User: The target is PTS sugar transporter subunit IIB from unclassified Anaerolineae, possibly just one domain of it.

Target sequence: MEIKTACGAGQGSSLVLRMWTEDVVKEMGIEARVESMDVSAARSAKCDLVLTSKALVEVVSSPNHETRWVTNYIDKVSIREQLEAFCDGHGISYKKKGE

Starting nanobody, numbered sequentially along the chain: QVQLVESGGGLVQAGGSLRLSCAASGFTNSILAARWYRQAPGKEREWVAAIIYIDDRTYYADSVKGRFTISRDNAKNTVYLQMNSLKPEDTAVYYCNVVEILSPYRSEDYWGQGTQVTVSA

Backbone model:
């Protein structure tokens, strides 16, 4: 699946979100490609999921993808919660935390 | 060519301390982050600690929080992991991981070959 990270919380923030999202995806054992992108391009992005911040969720939301937001880009728990919710909603199997 | 060389591992008694170093060379772009991972025999590799180069914020896995400290020395291009109050459960090969910024939207990570830490009871 294709995941894009887009947030405007400072320089390099979407790259930090990407970095942790890739780590969480690997821990969950799911096949996903994670790339960061400019907030201005995120609304039109054709992908499975856009991860963003609460402040940007309305800006980047569109029919082209599912949009979810994390409370803290550097908190792997917040990221994992959103990825688990996405997978549950789409019937995608994953390794549970601690497995 | 990017190279990451870990050092400082060894055998230590429980309750002891070790300091790991990761010397980085060959990067042509800015570094986003450095991380430490570990892998115990028969287990999957697990994240231990991270430092974000933008603001030097540090983060730790719950199992090491309060005992381990990640830091860096920009002049030496070196990342450190100070490990205190070591437990037998900390026995693992420790790997350095560094994330290079390739463009505003692209990054790549690199791995060292690892250094063994053994904590005896």
């Amino acid at each position: 699946m294709e995941i894009k990270t887009a947030c405007g919380a400072g320089q390099g923030s979407s790259l930090v979100l990407r970095m942790w999202t890739e780590d969480v995806v690997k821990e969950m054992g799911i096949e996903a490609r994670v790339e960061s992108m400019d907030v201005s391009a995120a609304r039109s992005a054709k992908c499975d999921l856009v991860l963003t911040s609460k402040a940007l969720v309305e800006v980047v939301s569109s029919p082209n993808h599912e949009t979810r937001w994390v409370t803290n880009y550097i908190d792997k728990v917040s990221i994992r919660e959103q990825l688990e919710a996405f997978c549950d909603g789409h019937g995608i199997s994953y390794k549970k935390k601690g497995e | 060519q990017v190279q990451l060389v870990e050092s400082g591992g060894g055998l230590v008694q429980a309750g002891g301390s070790l300091r790991l170093s990761c010397a980085a060379s060959g990067f042509t772009n800015s570094i986003l982050a450095a991380r430490w991972y570990r892998q115990a025999p028969g287990k999957e590799r697990e994240w231990v600690a991270a430092i974000i180069y933008i603001d030097d914020r540090t983060y730790y896995a719950d199992s090491v929080k309060g005992r381990f400290t990640i830091s860096r020395d920009n002049a030496k291009n070196t990342v450190y992991l100070q490990m205190n109050s070591l437990k037998p459960e900390d026995t693992a090969v420790y790997y350095c991981n560094v994330v290079e910024i390739l463009s505003p939207y692209r990054s790549e990570d690199y791995w060292g070959q690892g250094t063994q830490v053994t904590v005896s009871a």

Expert: All the structures and binding outcomes that follow come from computation, and none is a measurement.

User: What does Tyr105 to Trp do in the nanobody's CDR3?

Expert: It is predicted to destabilize the complex. Tyr105 lies against the target's Ser36, Met37 and Asp38, with a hydrogen bond to Asp38 and a backbone hydrogen bond to Ser36. Trp is larger, lacks the hydroxyl and may not fit this loop as it stands, though the variant has no reliable binding pose to inspect. The starting nanobody remains the reference, the best design so far, on which each new one is built.

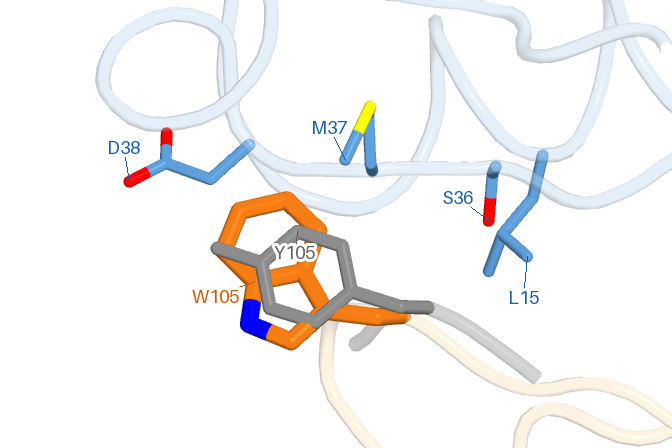
Tyr105 to Trp near target Ser36, Met37 and Asp38, with the old side chain gray, the new one orange and target residues blue. Dashes in these pictures mark polar contacts in a single prediction; the description keeps to bonds found in a majority of the models.

User: What about Arg35 to Phe in CDR1?

Expert: The prediction is a less stable complex. Arg35 rests against Met19 and Trp20 on a target helix, while the Phe design cannot be placed with confidence. A ring might seem suited to those greasy neighbors, but arginine combines a flexible hydrocarbon stem with a charged tip, and Phe may be a poor replacement for either.

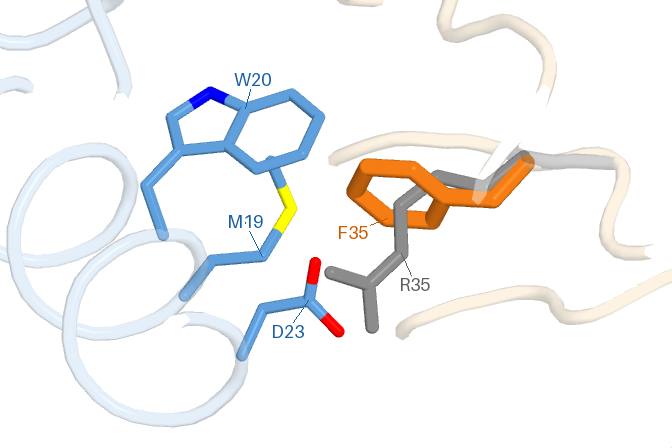
Arg35 to Phe, laid onto the earlier pose, with target Met19, Trp20 and Asp23.

User: And Tyr105 to Lys?

Expert: This substitution is predicted to destabilize the complex. Lys could in principle pair with the target's Asp38, but no dependable pose emerges. It gives up the flat ring that covers Ser36, Met37 and Asp38, which suggests that an opposite charge alone is not enough here.

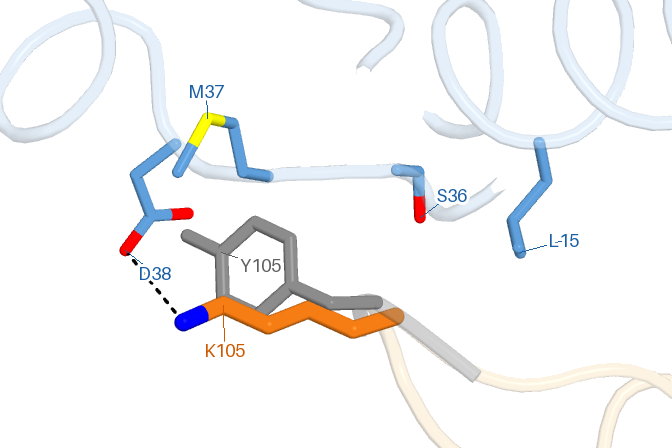
Tyr105 to Lys beside target Ser36, Met37 and Asp38.

User: How does Arg35 to Trp fare together with Ser103 to Thr in CDR3?

Expert: Predicted stability falls, and the pose becomes uncertain. Trp puts a bulky ring where Arg35 meets the target's Met19 and Trp20, and Thr adds a methyl group where Ser103 only grazes the target's Leu15. The Phe result casts suspicion on position 35, but the two effects cannot be separated. Neither substitution is kept.

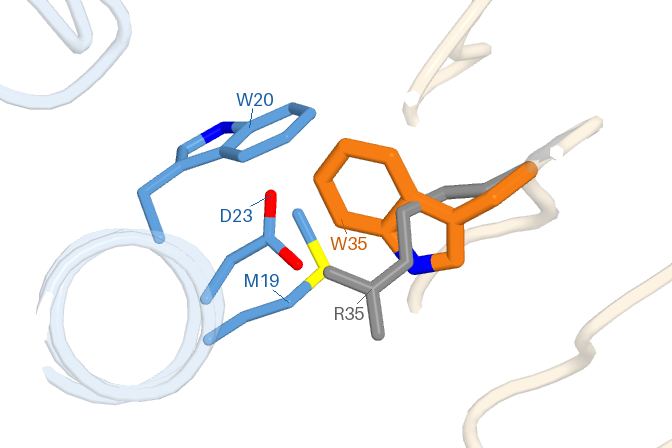
Arg35 to Trp, laid onto the earlier pose, with target Met19, Trp20 and Asp23.

User: What happens with Ile101 to Leu, also in CDR3?

Expert: It is predicted to destabilize the complex. Ile101 presses against Leu15 on the target helix, and with Leu the binding arrangement is unresolved. The two side chains have the same size and similar hydrophobicity but branch at different carbons, so exact shape probably matters.

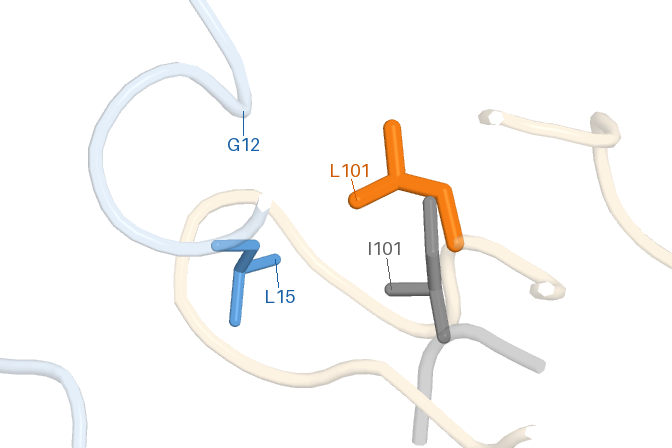
Ile101 to Leu near target Gly12 and Leu15.

User: And Arg57 to Gly in CDR2?

Expert: This is predicted to stabilize the complex greatly, and the design becomes the reference. Neither Arg nor Gly keeps a consistent contact with the target, and the nanobody's Tyr105 even loses its backbone hydrogen bond to Ser36, so the contacts do not explain the gain. Glycine may let CDR2 settle into a more suitable shape, but that is conjecture.

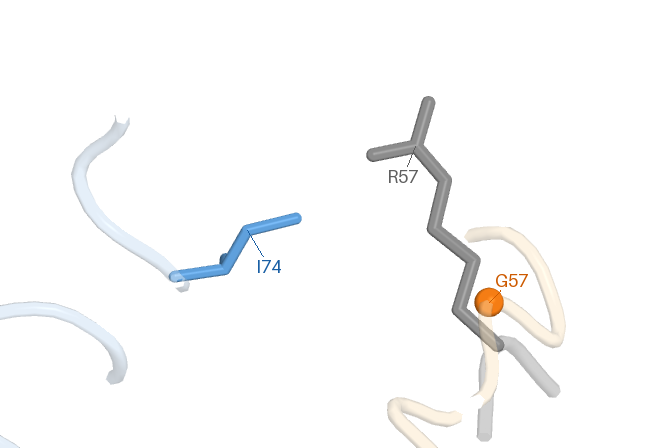
Arg57 to Gly, with target Ile74.

User: What does Ile54 to Thr do in the same loop?

Expert: Predicted stability is essentially unchanged. Ile54 sits against the target's Gly12, whereas the smaller, more polar Thr has no lasting partner. That contact apparently contributes little in this design. The reference keeps Ile54.

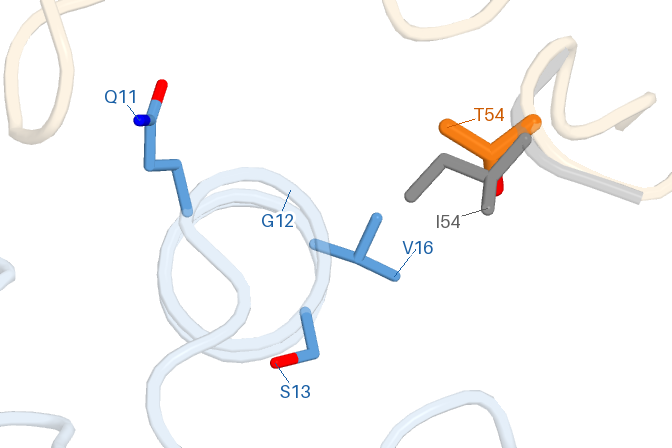
Ile54 to Thr near target Gln11, Gly12, Ser13 and Val16.

User: How about Ser103 to Gly?

Expert: The complex is predicted to be more stable, so Gly103 joins Gly57 in the reference. Both Ser and Gly merely brush the target's Leu15, leaving no new contact to account for the result. Glycine allows backbone angles that other residues find costly, which could help CDR3 turn.

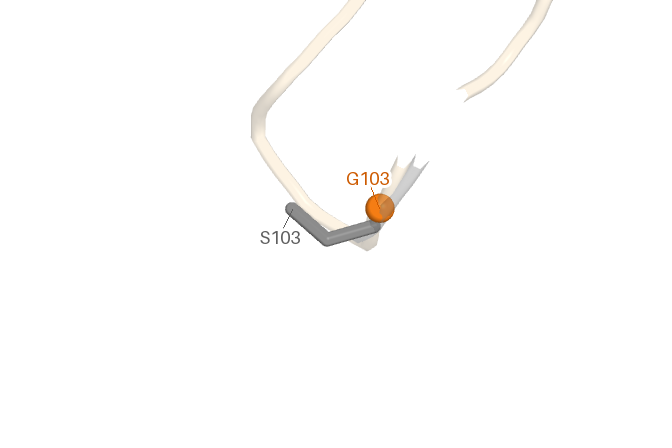
Ser103 to Gly, with no target residue close enough to be drawn.

User: What if Pro104 to Ser and Tyr105 to Trp come together?

Expert: The pair is predicted to stabilize the complex, and both substitutions enter the reference. Position 104 trades a faint contact with the target's Leu15 for one with Gln11. Trp105 loses tyrosine's hydrogen bond to Asp38 but still covers Ser36, Met37 and Asp38. It also reaches Gly10, Gln11 and Ser14, and forms a backbone hydrogen bond with Gln11.

Trp105 alone is unfavorable in the starting nanobody, so context matters. A loop loosened by Gly103 and the loss of proline may accommodate the larger ring, but Gly57 is also present now, and neither half of the pair can take sole credit.

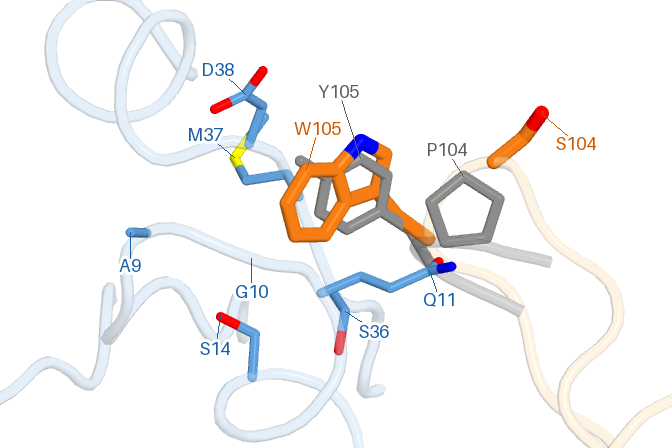
Pro104 to Ser and Tyr105 to Trp, with target Gly10, Gln11, Ser14, Ser36, Met37 and Asp38.

User: What about the next residue along, Arg106 to Trp?

Expert: That is predicted to destabilize the complex severely. Arg106 has only glancing contact with the target's Gln11 and Leu15, yet the Trp design finds no convincing pose. Those contacts hardly explain such a loss. A second bulky ring may disturb the loop, or the positive charge may matter.

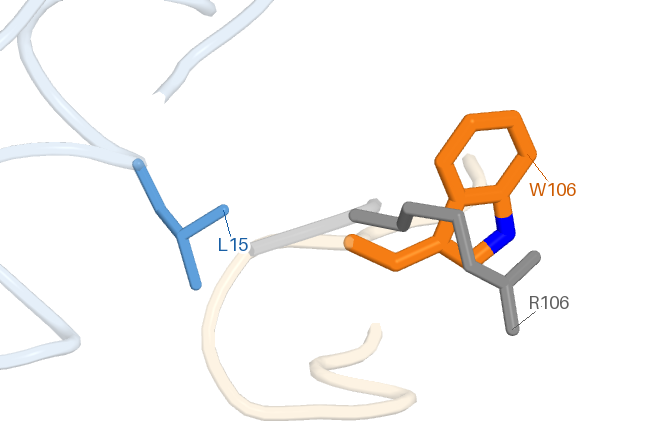
Arg106 to Trp near target Leu15.

User: And Ile101 to Phe?

Expert: A large drop in stability is predicted. The fit of Ile101 against the target's Leu15 gives way to an uncertain pose. Taken with the Leu result, this suggests that hydrophobicity is insufficient and that the site prefers isoleucine's compact shape, branched close to the backbone.

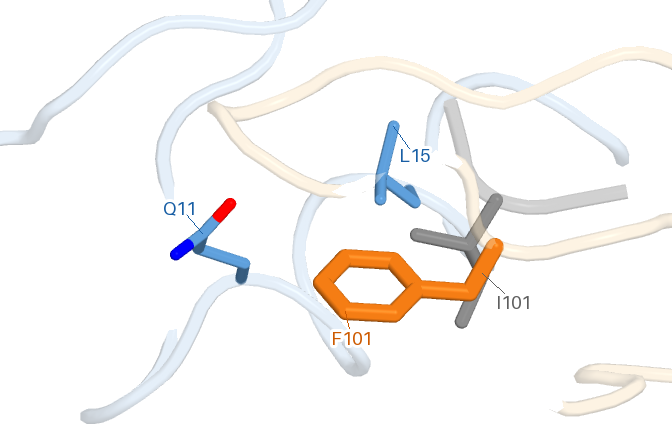
Ile101 to Phe near target Gln11 and Leu15.

User: What does Arg35 to Gly do?

Expert: It is predicted to destabilize the complex sharply. Gly removes the whole side chain that meets the target's Met19 and Trp20, and no trustworthy pose remains. Since removing bulk is unfavorable just as adding rings is, arginine probably supplies something specific.

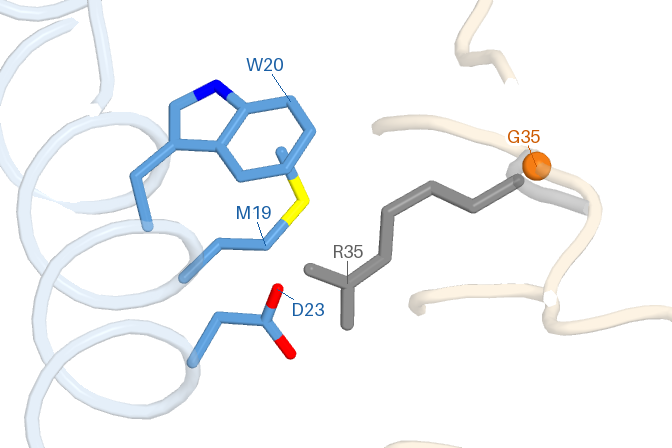
Arg35 to Gly, laid onto the earlier pose, with target Met19, Trp20 and Asp23.

User: And Arg35 to Val?

Expert: The modelled complex is far less stable. The nanobody adopts a different pose, in which Val35 touches the target's Leu15 instead of Met19 and Trp20. A short hydrophobic side chain can find a partner, but it does not appear to preserve the original arrangement.

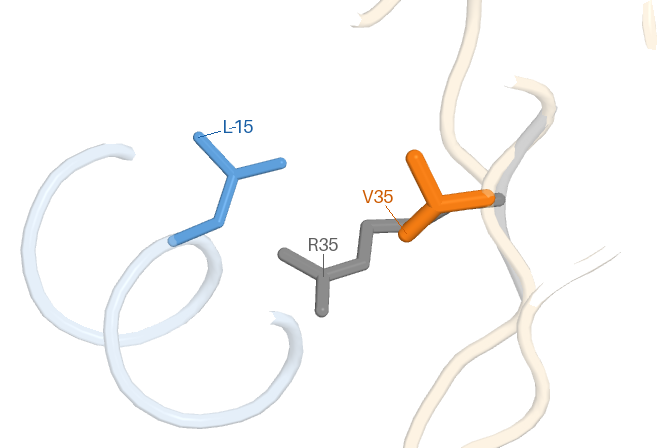
Arg35 to Val near target Leu15, with the old binder laid onto the new pose.

User: How does Trp105 to Leu turn out?

Expert: It is predicted to destabilize the complex substantially. Leu keeps contact with the target's Ser36 and Met37 but loses Gly10, Gln11, Ser14 and Asp38, along with the backbone hydrogen bond to Gln11. The nanobody's Ser107 also loses its hydrogen bonding to the target's Arg18. A broad ring seems necessary to span this patch, and it may steady the neighboring part of CDR3.

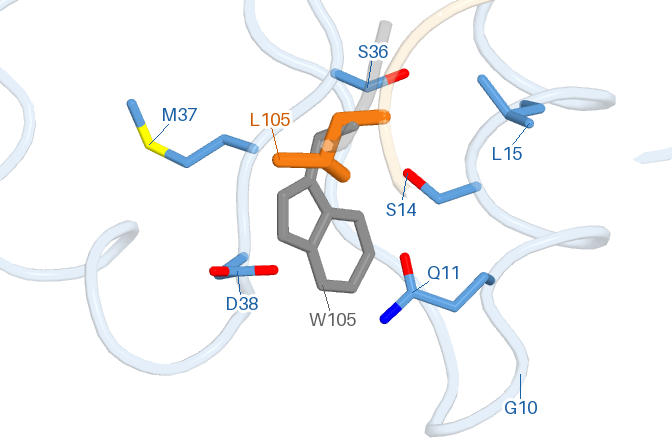
Trp105 to Leu among target Gly10, Gln11, Ser14, Ser36, Met37 and Asp38.

User: What about Asp55 to Val in CDR2?

Expert: The substitution is predicted to stabilize the complex and is carried into the reference. Asp55 has no regular partner, while Val lightly touches Tyr73 in a target loop, and the nanobody's Ile54 gains contact with the target's Val16. Replacing a charge with a hydrophobic group may help CDR2 lie against this nonpolar surface. The gain comes despite Ser107 losing a backbone hydrogen bond to Arg18 and the framework's Arg45 approaching the target's similarly charged Lys26.

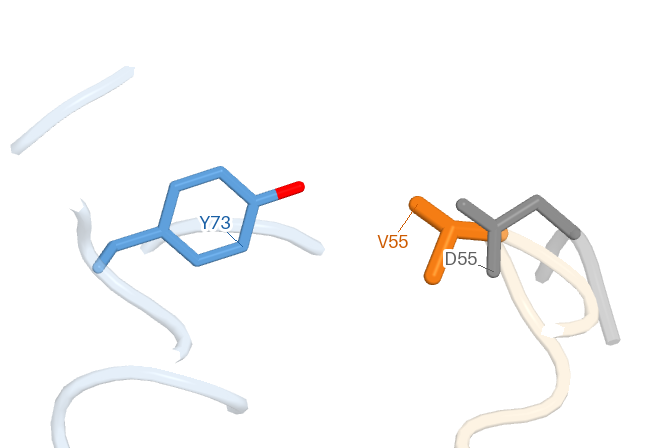
Asp55 to Val beside target Tyr73.

User: And Ser107 to Asp in CDR3?

Expert: Predicted stability drops steeply. Ser107 still has a hydrogen bond to the target's Arg18, and although Asp might be expected to turn that into a salt bridge, the design has no well-defined pose. The site may need a small neutral group, perhaps because the nanobody's Asp109 and the target's Glu22 already bring negative charge to this region.

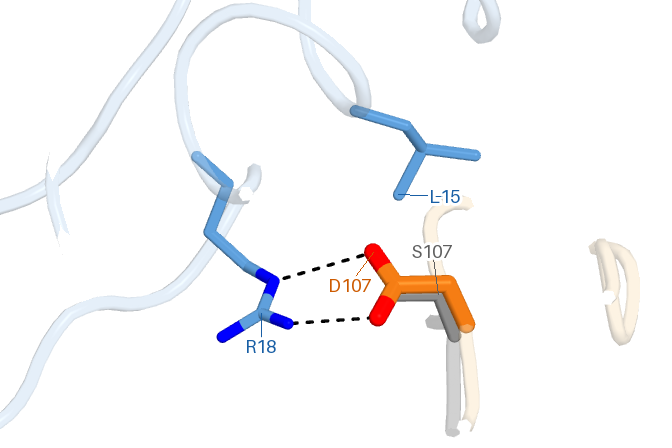
Ser107 to Asp near target Leu15 and Arg18.

User: What happens with Arg35 to Ile plus Ile54 to Met?

Expert: Together they are predicted to destabilize the complex heavily. In the current reference, Arg35 both lies against the target's Met19 and Trp20 and forms a salt bridge with Asp23. The variant shifts to another pose, with Ile35 against Gly12 and Leu15. Position 54 leaves Gly12 and Val16, and Met only skims the target's Ile74. The resemblance to the Val35 design points toward position 35, though Met54 may contribute. Neither is retained.

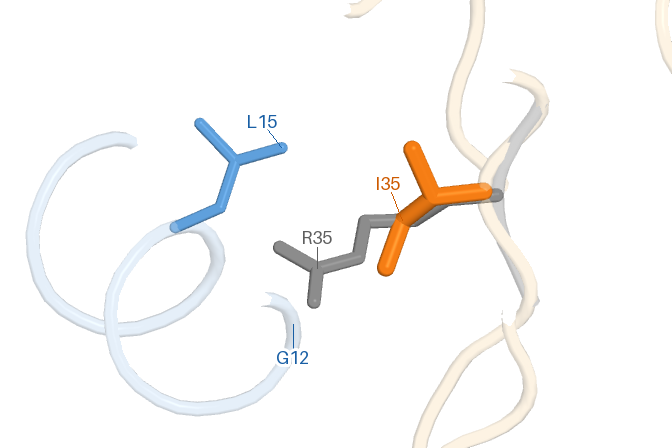
Arg35 to Ile near target Gly12 and Leu15, with the old binder laid onto the new pose.

User: Which design is best overall?

Expert: It is the one combining Asp55 to Val, Arg57 to Gly, Ser103 to Gly, Pro104 to Ser and Tyr105 to Trp. Its complex is predicted to be far more stable than the starting one, with a confidently modelled interface.

Final sequence: QVQLVESGGGLVQAGGSLRLSCAASGFTNSILAARWYRQAPGKEREWVAAIIYIVDGTYYADSVKGRFTISRDNAKNTVYLQMNSLKPEDTAVYYCNVVEILGSWRSEDYWGQGTQVTVSA

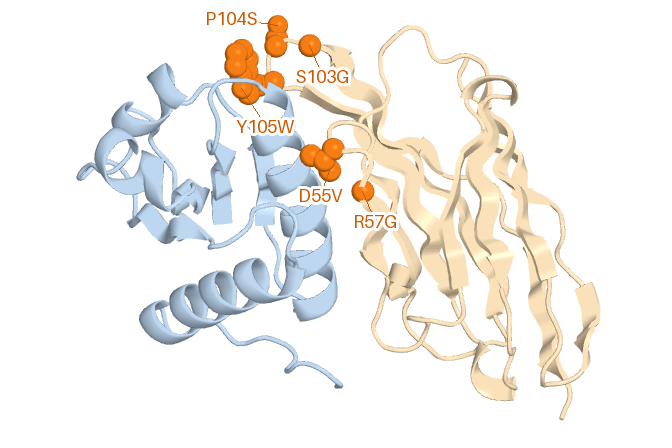
The whole final complex, with the target pale blue, the nanobody pale orange and side chains that differ from the start as orange spheres.

User: What does this target want from a binder?

Expert: The predictions favor hydrophobic coverage of the helix bearing Leu15, Val16, Met19 and Trp20, with polar partners for its Arg18 and Asp23. On the nanobody, that means Arg35, whose long stem and positive tip suit Met19, Trp20 and Asp23, along with Ile101 against Leu15 and a small, neutral Ser107 for Arg18. Position 105 favors a broad aromatic, with Trp reaching from Gln11 to Asp38 when Gly103 and Ser104 precede it. In CDR2, Val55 and Gly57 are preferred to the original charged residues.

The nanobody's Leu32, Ala33, Trp47, Ala50, Ile52, Tyr59 and Val99 complete the packing, and Tyr37 hydrogen bonds to Asp23, but their importance is untested. Position 54 tolerates Thr in the one design that tries it.

The predictions argue against aromatic or short hydrophobic residues or Gly at 35, Leu or Phe at 101, Lys or Leu at 105, Trp at 106 and Asp at 107.